A binder for the bacterial tRNA threonylcarbamoyladenosine biosynthesis protein TsaE faces a surface where aromatic and aliphatic side chains lie among charged ones. Covering nonpolar groups releases ordered water, whereas covering a charge costs energy unless a partner replaces its hydration. The variants below explore this balance in an 87-residue helical minibinder, each against the baseline, the best design so far. All structures, and all gains or losses in binding, are computed rather than measured.

Target sequence: MNMIEKNENKINKIVINSKEAMADLGAKISKILEKGDVLLLIGDLGSGKTTFVKGIVGTAFSPSFTLLNKYDFKDTRIYHLDFYRLEKPDFDLFMELEEVEDEIIIVEWPKFDLPIFKNATVLEFVLKDGYREILVRGEKASEYCSILNKS

Starting binder sequence: MDDEEFEAYAQSLADRVIERLMRVAIYGEPPEDALYRIWEALKELYKDLKRRARSEEQEELAEDAFAAVQRELFRLYRRLKERRRRH

Backbone model:
């Protein structure tokens, strides 16, 4: 159930038909990611969240390795987090995230609310029969949809 | 609620959670689960304020209340962690 979509007239939908297309969307988003951006990725396992992030950073990573991976990205870094296995608040981790000022934060499975998510852009990955959809909302939704819809 | 009523309500909820934090700070070495229970109270405060907010100003007040209480929780956690190293 996509409760957020019904309350926002600015939600846009992008259809994705392959892993390659999903990674290509990540690469397009990488062109507009800026220092201080927060990106929240919502969706079930296998919906394409990690493939999308690989398209942004261009490198392989293991989601089973840590709660947090750091990647060099242009003149900054990306903090890539996955809260899926986190059952209780990790206060050390949350305090580190709140200290981030000049880096990019990307969170898969954002099941804990943090003040830095106030102005996040949210991508909801919806698994369909034979394809995926991405619903975009939040701070930079219009920019994201603009770049993603370019041919 | 109007914005002044909402602000007073948000502040009263935040003050209640902060008061619980201050009691934990005063009584020395609290059980580990005391901080997790306070975190749950903070989560419920945030959900309640977000559900009640009717304006952008009220949404902002909800975010401010959440951030303020979370900062106090982190300050307490940092102090307790430092005390444990000394023992």
């Amino acid at each position: 159930m996509n409760m957020i979509e019904k309350n926002e007239n600015k939600i846009n939908k992008i259809v994705i038909n392959s892993k390659e297309a999903m990674a290509d969307l990540g690469a397009k988003i990488s062109k507009i990611l800026e220092k201080g951006d927060v990106l929240l990725l919502i969706g079930d396992l296998g919906s394409g969240k990690t493939t999308f992030v690989k398209g942004i950073v261009g490198t392989a990573f293991s989601p089973s390795f840590t709660l947090l991976n750091k990647y060099d990205f242009k003149d900054t870094r990306i903090y890539h987090l996955d809260f899926y296995r986190l059952e209780k608040p990790d206060f050390d981790l949350f305090m580190e995230l709140e200290e981030v000022e000049d880096e990019i934060i990307i969170v898969e499975w954002p099941k804990f609310d943090l003040p830095i998510f106030k102005n996040a852009t949210v991508l909801e990955f919806v698994l369909k029969d034979g394809y995926r959809e991405i619903l975009v909302r939040g701070e930079k939704a219009s920019e994201y949809c603009s770049i993603l819809n370019k041919s | 609620m109007d914005d002044e009523e909402f602000e007073a309500y948000a502040q009263s909820l935040a003050d209640r959670v902060i008061e619980r934090l201050m009691r934990v700070a005063i009584y020395g070495e609290p059980p580990e689960d005391a901080l997790y229970r306070i975190w749950e109270a903070l989560k419920e405060l945030y959900k309640d304020l977000k559900r009640r907010a009717r304006s952008e100003e009220q949404e902002e007040l909800a975010e401010d209340a959440f951030a303020a209480v979370q900062r106090e929780l982190f300050r307490l956690y940092r102090r307790l962690k430092e005390r444990r190293r000394r023992h």

Mutations always refer to the binder, which meets the target through helices 2 and 3.

## A67V and Q70L

A67 and Q70, on helix 3, both rest against target P115. Here is what A67V and Q70L together do to this binder: they greatly raise its predicted affinity, and both enter the baseline.

The new side chains still meet P115, while binder R78 gains target M95 and binder F74 leaves target F91. Branched hydrocarbons probably suit the nonpolar proline ring, although neither mutation can be credited separately.

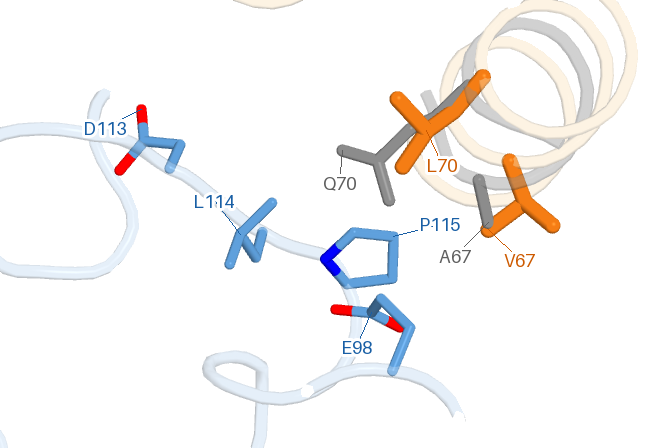
A67V and Q70L near target L114 and P115, with old side chains in gray, new ones in orange and target residues in blue. Throughout, dashed lines are the polar contacts of just the one model drawn; the text counts only contacts that most of the models share.

## E63I

E63, on helix 3, lies against target K118. After E63I, the predicted affinity is higher, and the mutation is carried forward.

Isoleucine keeps the contact, and binder K50 gains a salt bridge to target D113. Lysine carries its charge at the end of a hydrocarbon chain, which plausibly offers isoleucine a nonpolar surface.

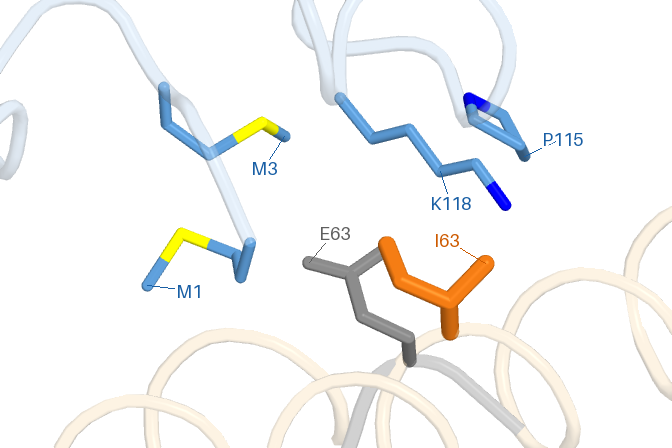
E63I with target M3, P115 and K118.

## L73F

L73, on helix 3, contacts target F91. The L73F variant's predicted affinity sinks far below the baseline, so leucine stays.

Phenylalanine still reaches F91, but binder L35 loses that residue and binder R78 loses target M95. In this background, the larger ring may unsettle its neighbours.

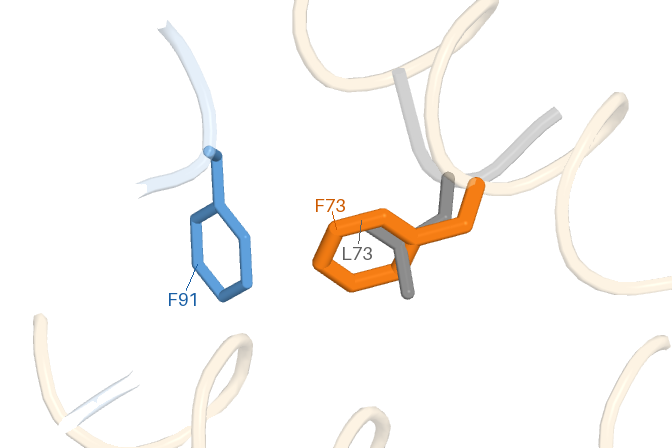
L73F beside target F91.

## Y46F and L73E

In the baseline, Y46 on helix 2 touches target M3, and L73 touches target F91. Combining Y46F with L73E sharply lowers predicted affinity, and neither is kept.

F46 only grazes M3, while E73 remains against F91, joined by binder F74. A carboxylate against a phenyl ring is probably costly to desolvate, but either mutation could contribute.

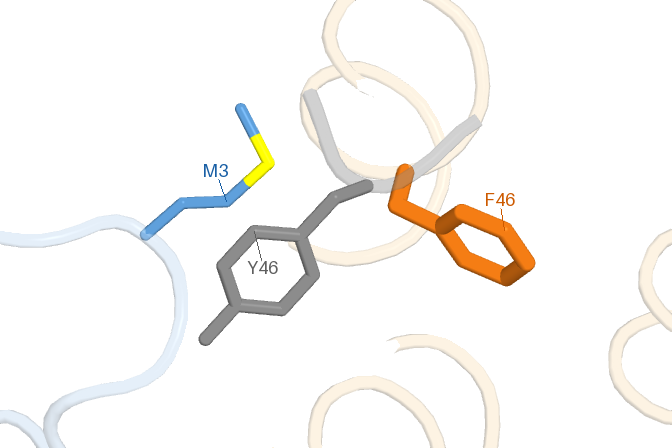
Y46F near target M3, with the old binder laid onto the new pose.

## L35F, Y36F and Y77Q

On helix 2, L35 meets target F91 and Y36 spans target K88, P89 and F91. On helix 3, Y77 covers target F91, D92 and M95 and hydrogen-bonds to D92. After L35F, Y36F and Y77Q, the computed affinity is much lower, and the baseline stands.

The binder shifts: F35 keeps F91, F36 merely brushes P89, and Q77 retains only F91. Binder V67 and L70 also leave target P115. Losing the tyrosine contacts may loosen the whole arrangement.

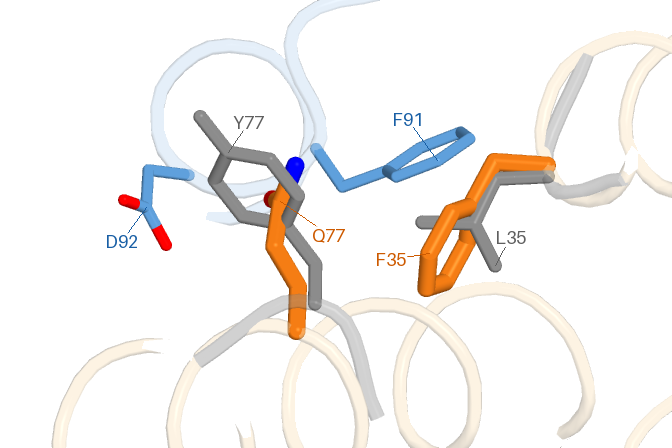
Y77Q and L35F near target F91 and D92, with the old binder laid onto the new pose.

## E59F and Y77H

E59, on helix 3, has no persistent partner, whereas Y77 engages target F91, D92 and M95. With E59F and Y77H, predicted affinity falls far below the baseline, and both are discarded.

F59 scarcely reaches target I4. H77 preserves the F91 contact and the D92 hydrogen bond, but both it and binder R78 lose M95. The hydrogen bond may be insufficient without tyrosine's broader coverage, though E59F could share responsibility.

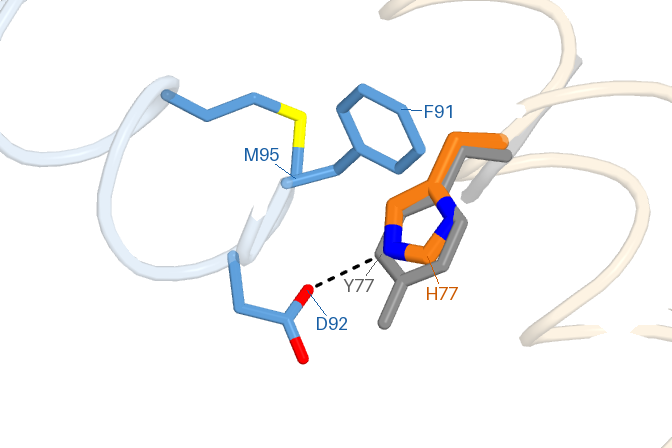
Y77H with target F91, D92 and M95.

## E59R, L73E and R78Q

E59 is unengaged, L73 adjoins target F91, and R78 on helix 3 lies along target M95 while pairing with target E99. Together, E59R, L73E and R78Q greatly lower predicted affinity and are dropped.

The binder cannot be placed reliably, so no new contacts explain the result. Introducing charge beside F91 and removing a salt bridge are both plausible costs.

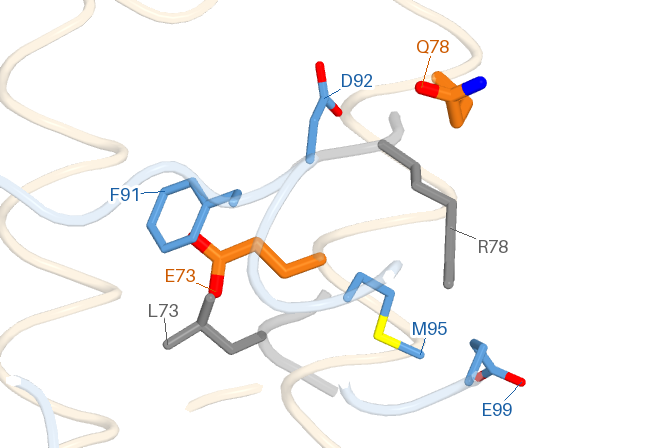
R78Q and L73E with target F91, M95 and E99.

## W39E and R51E

On helix 2, W39 spreads across target P89, F91, F94 and F112, while R51 makes no lasting contact. After W39E and R51E, the expected affinity is far lower, leaving the baseline unchanged.

No dependable binding geometry emerges. The likeliest inference is that a small, charged glutamate cannot replace an indole among nonpolar rings, although W39E is not tested alone.

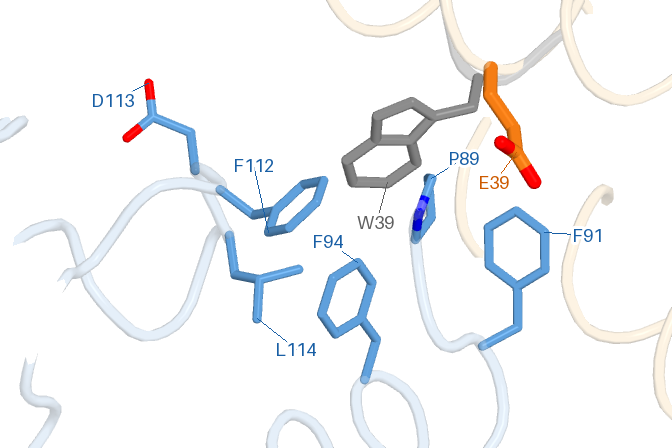
W39E among target P89, F91, F94 and F112, with the variant laid onto the earlier design's pose.

## Y46F

Y46F alone removes the hydroxyl from the ring that touches target M3. This variant's predicted affinity drops far below the baseline, and it is set aside.

F46 contacts target N2 and M3. Binder K50 loses its salt bridge to target D113, and binder F66 exchanges target L114 and P115 for M3. These losses may outweigh the gains, which include a salt bridge from binder D64 to target K118.

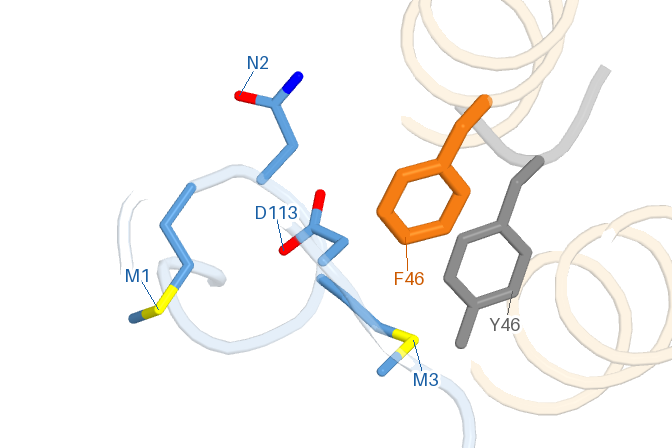
Y46F with target N2, M3 and D113.

## Y46F, F66H and L73F

Y46 touches target M3, F66 on helix 3 covers target D113, L114 and P115, and L73 meets target F91. Introducing Y46F, F66H and L73F together raises predicted affinity, and all three join the baseline.

F46 makes a backbone hydrogen bond to target N2, H66 sits against M3 and D113, and F73 keeps F91. Binder K50 trades D113 for N2, bonding to its backbone, and binder D64 pairs with target K118.

Y46F and L73F are each strongly unfavourable alone, so their effects depend on context. The smaller, more polar histidine may accommodate them, but F66H is never isolated.

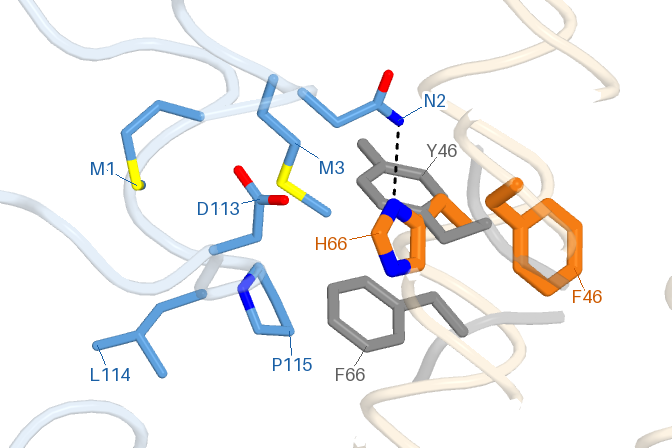
F66H and Y46F with target N2, M3 and D113.

## K47L and L70D

K47, on helix 2, brushes target N2, and L70 rests on target P115. After K47L and L70D, the modelled affinity is much lower, and neither is retained.

L47 remains marginal, while D70 lies against target M3 and P115, probably a poor environment for a charge. Binder F46 also loses its bond to N2, and binder I63 leaves target K118.

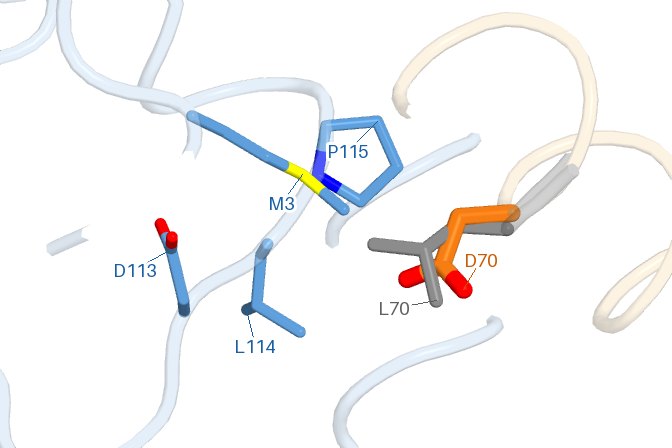
L70D with target M3 and P115.

## D64E

D64, on helix 3, forms a salt bridge with target K118. The D64E variant's predicted affinity stays roughly level with the baseline, which keeps aspartate.

Glutamate preserves the bridge and also lies against the lysine. The ion pair apparently tolerates either chain length.

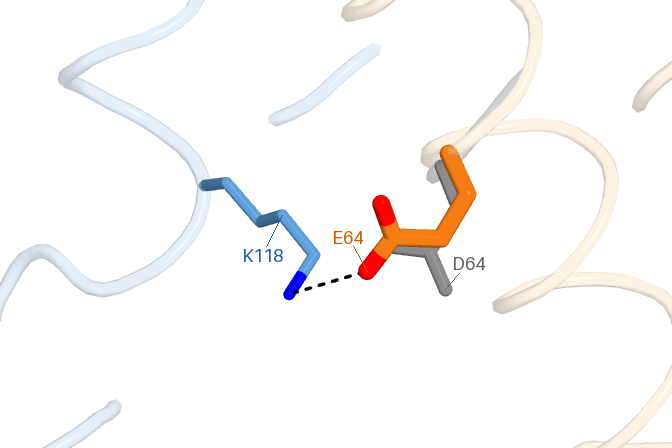
D64E beside target K118.

## K50R and E60T

K50, on helix 2, hydrogen-bonds to the target backbone at N2 and E5, while E60 on helix 3 skims target K118. K50R with E60T leaves predicted affinity about unchanged, and the pair is not adopted.

R50 keeps the N2 bond, loses E5 and meets target M1 and M3, while T60 has no steady partner. Binder Y36 gains a backbone bond to target P89 as binder F46 loses its bond to N2, so the exchanges may cancel.

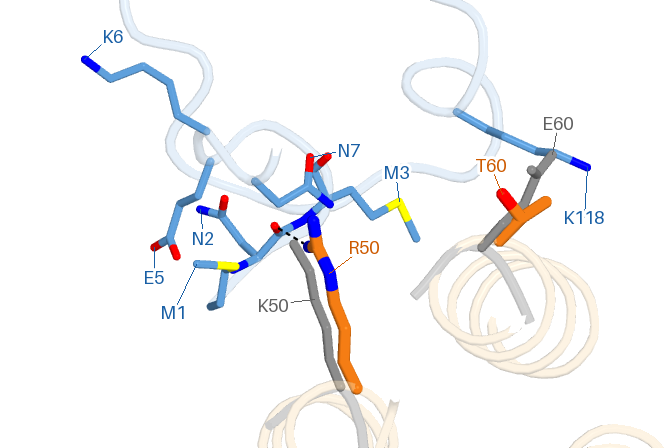
K50R and E60T with target M1, N2, M3, E5 and K118.

## I63A and R78M

I63 leans on target K118, and R78 engages target M95 and E99. After I63A and R78M, the computed affinity is far lower, and the baseline holds.

The binder adopts a different pose, with A63 disengaged and M78 against target P89. Removing supports at widely separated points on helix 3 probably destabilises the original placement.

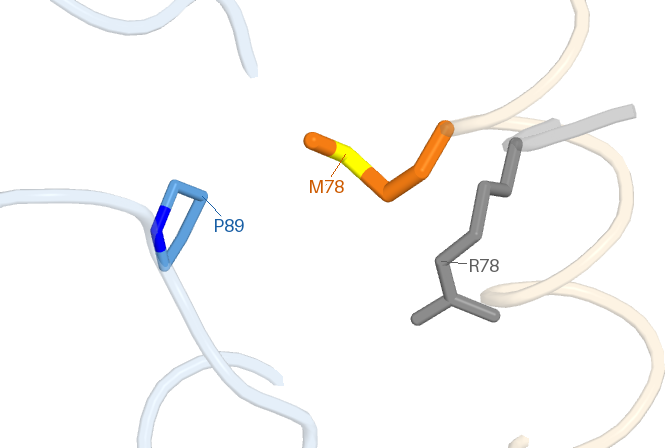
R78M near target P89, with the old binder laid onto the new pose.

## F74Y and Y77A

F74, on helix 3, nestles among target F94, E98, L114 and P115, and Y77 covers target F91, D92 and M95. With F74Y and Y77A, predicted affinity sinks far below the baseline, and both are rejected.

Y74 contacts F91, F94 and P115 and bonds to the backbone of target D113, while A77 hardly reaches F91. The new bond seemingly cannot offset the lost packing and the lost D92 hydrogen bond.

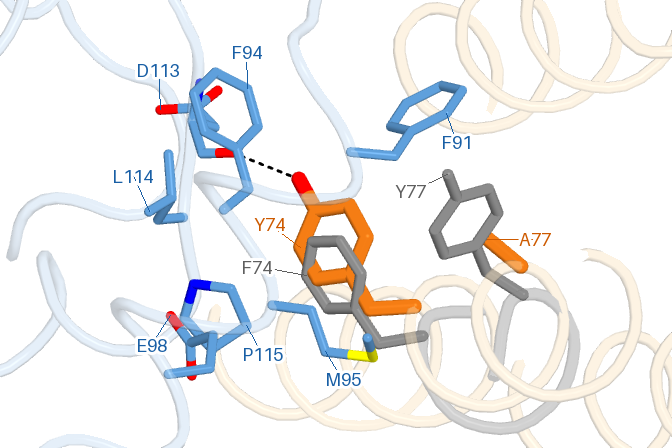
F74Y and Y77A with target F91, F94, D113 and P115.

## Y36L, L70F and F74S

Y36 spans target K88, P89 and F91, L70 meets target P115, and F74 sits between target F94, E98, L114 and P115. Y36L, L70F and F74S together cut predicted affinity severely and are not kept.

The variant's placement is too uncertain to assign contacts. Removing two well-engaged aromatic rings is a plausible cause, and added bulk at position 70 may contribute.

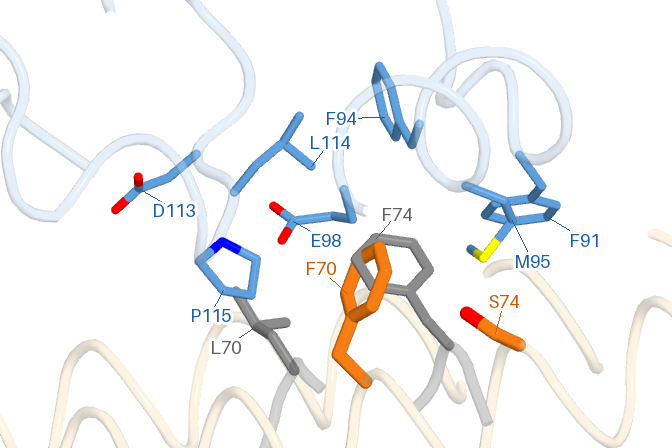
L70F and F74S with target F94, E98, L114 and P115.

## I63E

I63E restores the starting glutamate where isoleucine contacts target K118. After this reversal, the predicted affinity is lower, so isoleucine remains.

E63 finds no stable partner, and binder F46 and K50 lose their hydrogen bonds to target N2. As with E63I, nonpolar contact appears more useful here than opposite charge.

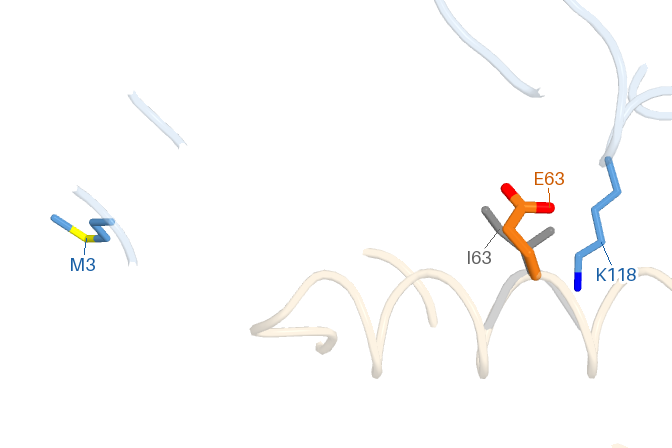
I63E with target M3 and K118.

## F46A and K50R

F46 makes a backbone hydrogen bond to target N2, and K50 bonds to the target backbone at N2 and E5. With F46A and K50R, predicted affinity stays about level with the baseline, which is retained.

A46 disengages, R50 maintains lysine's hydrogen bonds, and binder L70 gains target L114. The ring at position 46 seems dispensable, at least alongside R50.

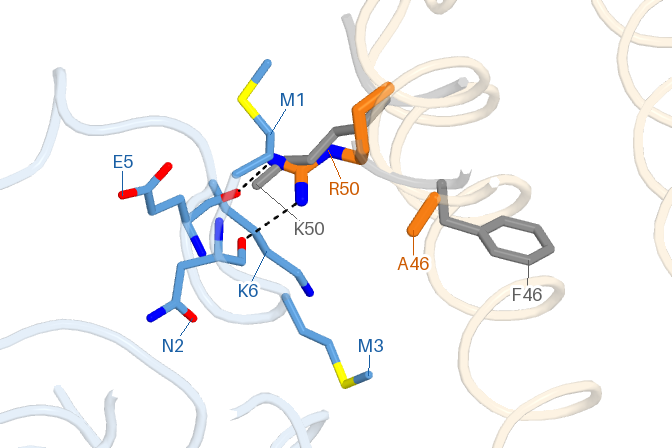
K50R and F46A with target N2, M3 and E5.

## What the site asks of a binder

The best design carries Y46F, E63I, F66H, A67V, Q70L and L73F. Its interface is confidently modelled, and its predicted affinity is far above that of the start.

Final binder sequence: MDDEEFEAYAQSLADRVIERLMRVAIYGEPPEDALYRIWEALKELFKDLKRRARSEEQEELAIDAHVAVLREFFRLYRRLKERRRRH

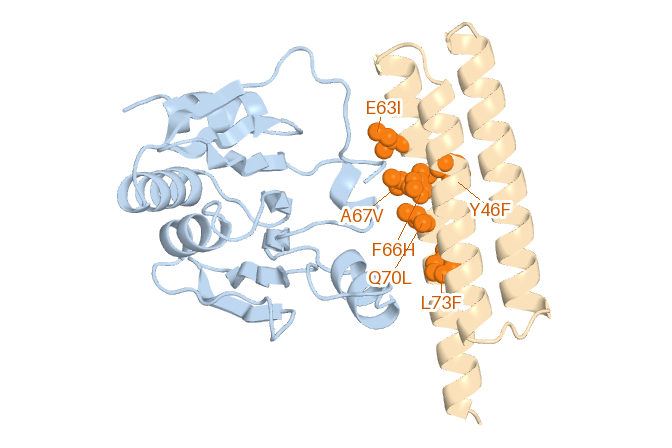
The whole final complex, with the target in pale blue, the binder in pale orange and side chains that differ from the start as orange spheres.

The predictions favor an aromatic core, with binder Y36, W39, F74 and Y77 covering target P89, F91, F94 and M95, and Y77 also bonding to target D92. Binder position 73 suits leucine or phenylalanine, depending on the accompanying residues. Branched nonpolar side chains are favored at binder positions 63, 67 and 70, against target P115 and K118.

Around this core, the models pair an acid at binder position 64 with target K118, and binder R78 and K81 with target E99 and D92, respectively. Lysine or arginine at binder position 50 can hold the target's N-terminal backbone. Binder H66 is supported only in combination with the mutations at 46 and 73.

The predictions argue against acids at binder positions 39, 63, 70 and 73, and against shrinking F74 or Y77, although most of this evidence comes from combined mutations. They favor keeping the centre of the interface nonpolar and well filled, with charges paired at its edge.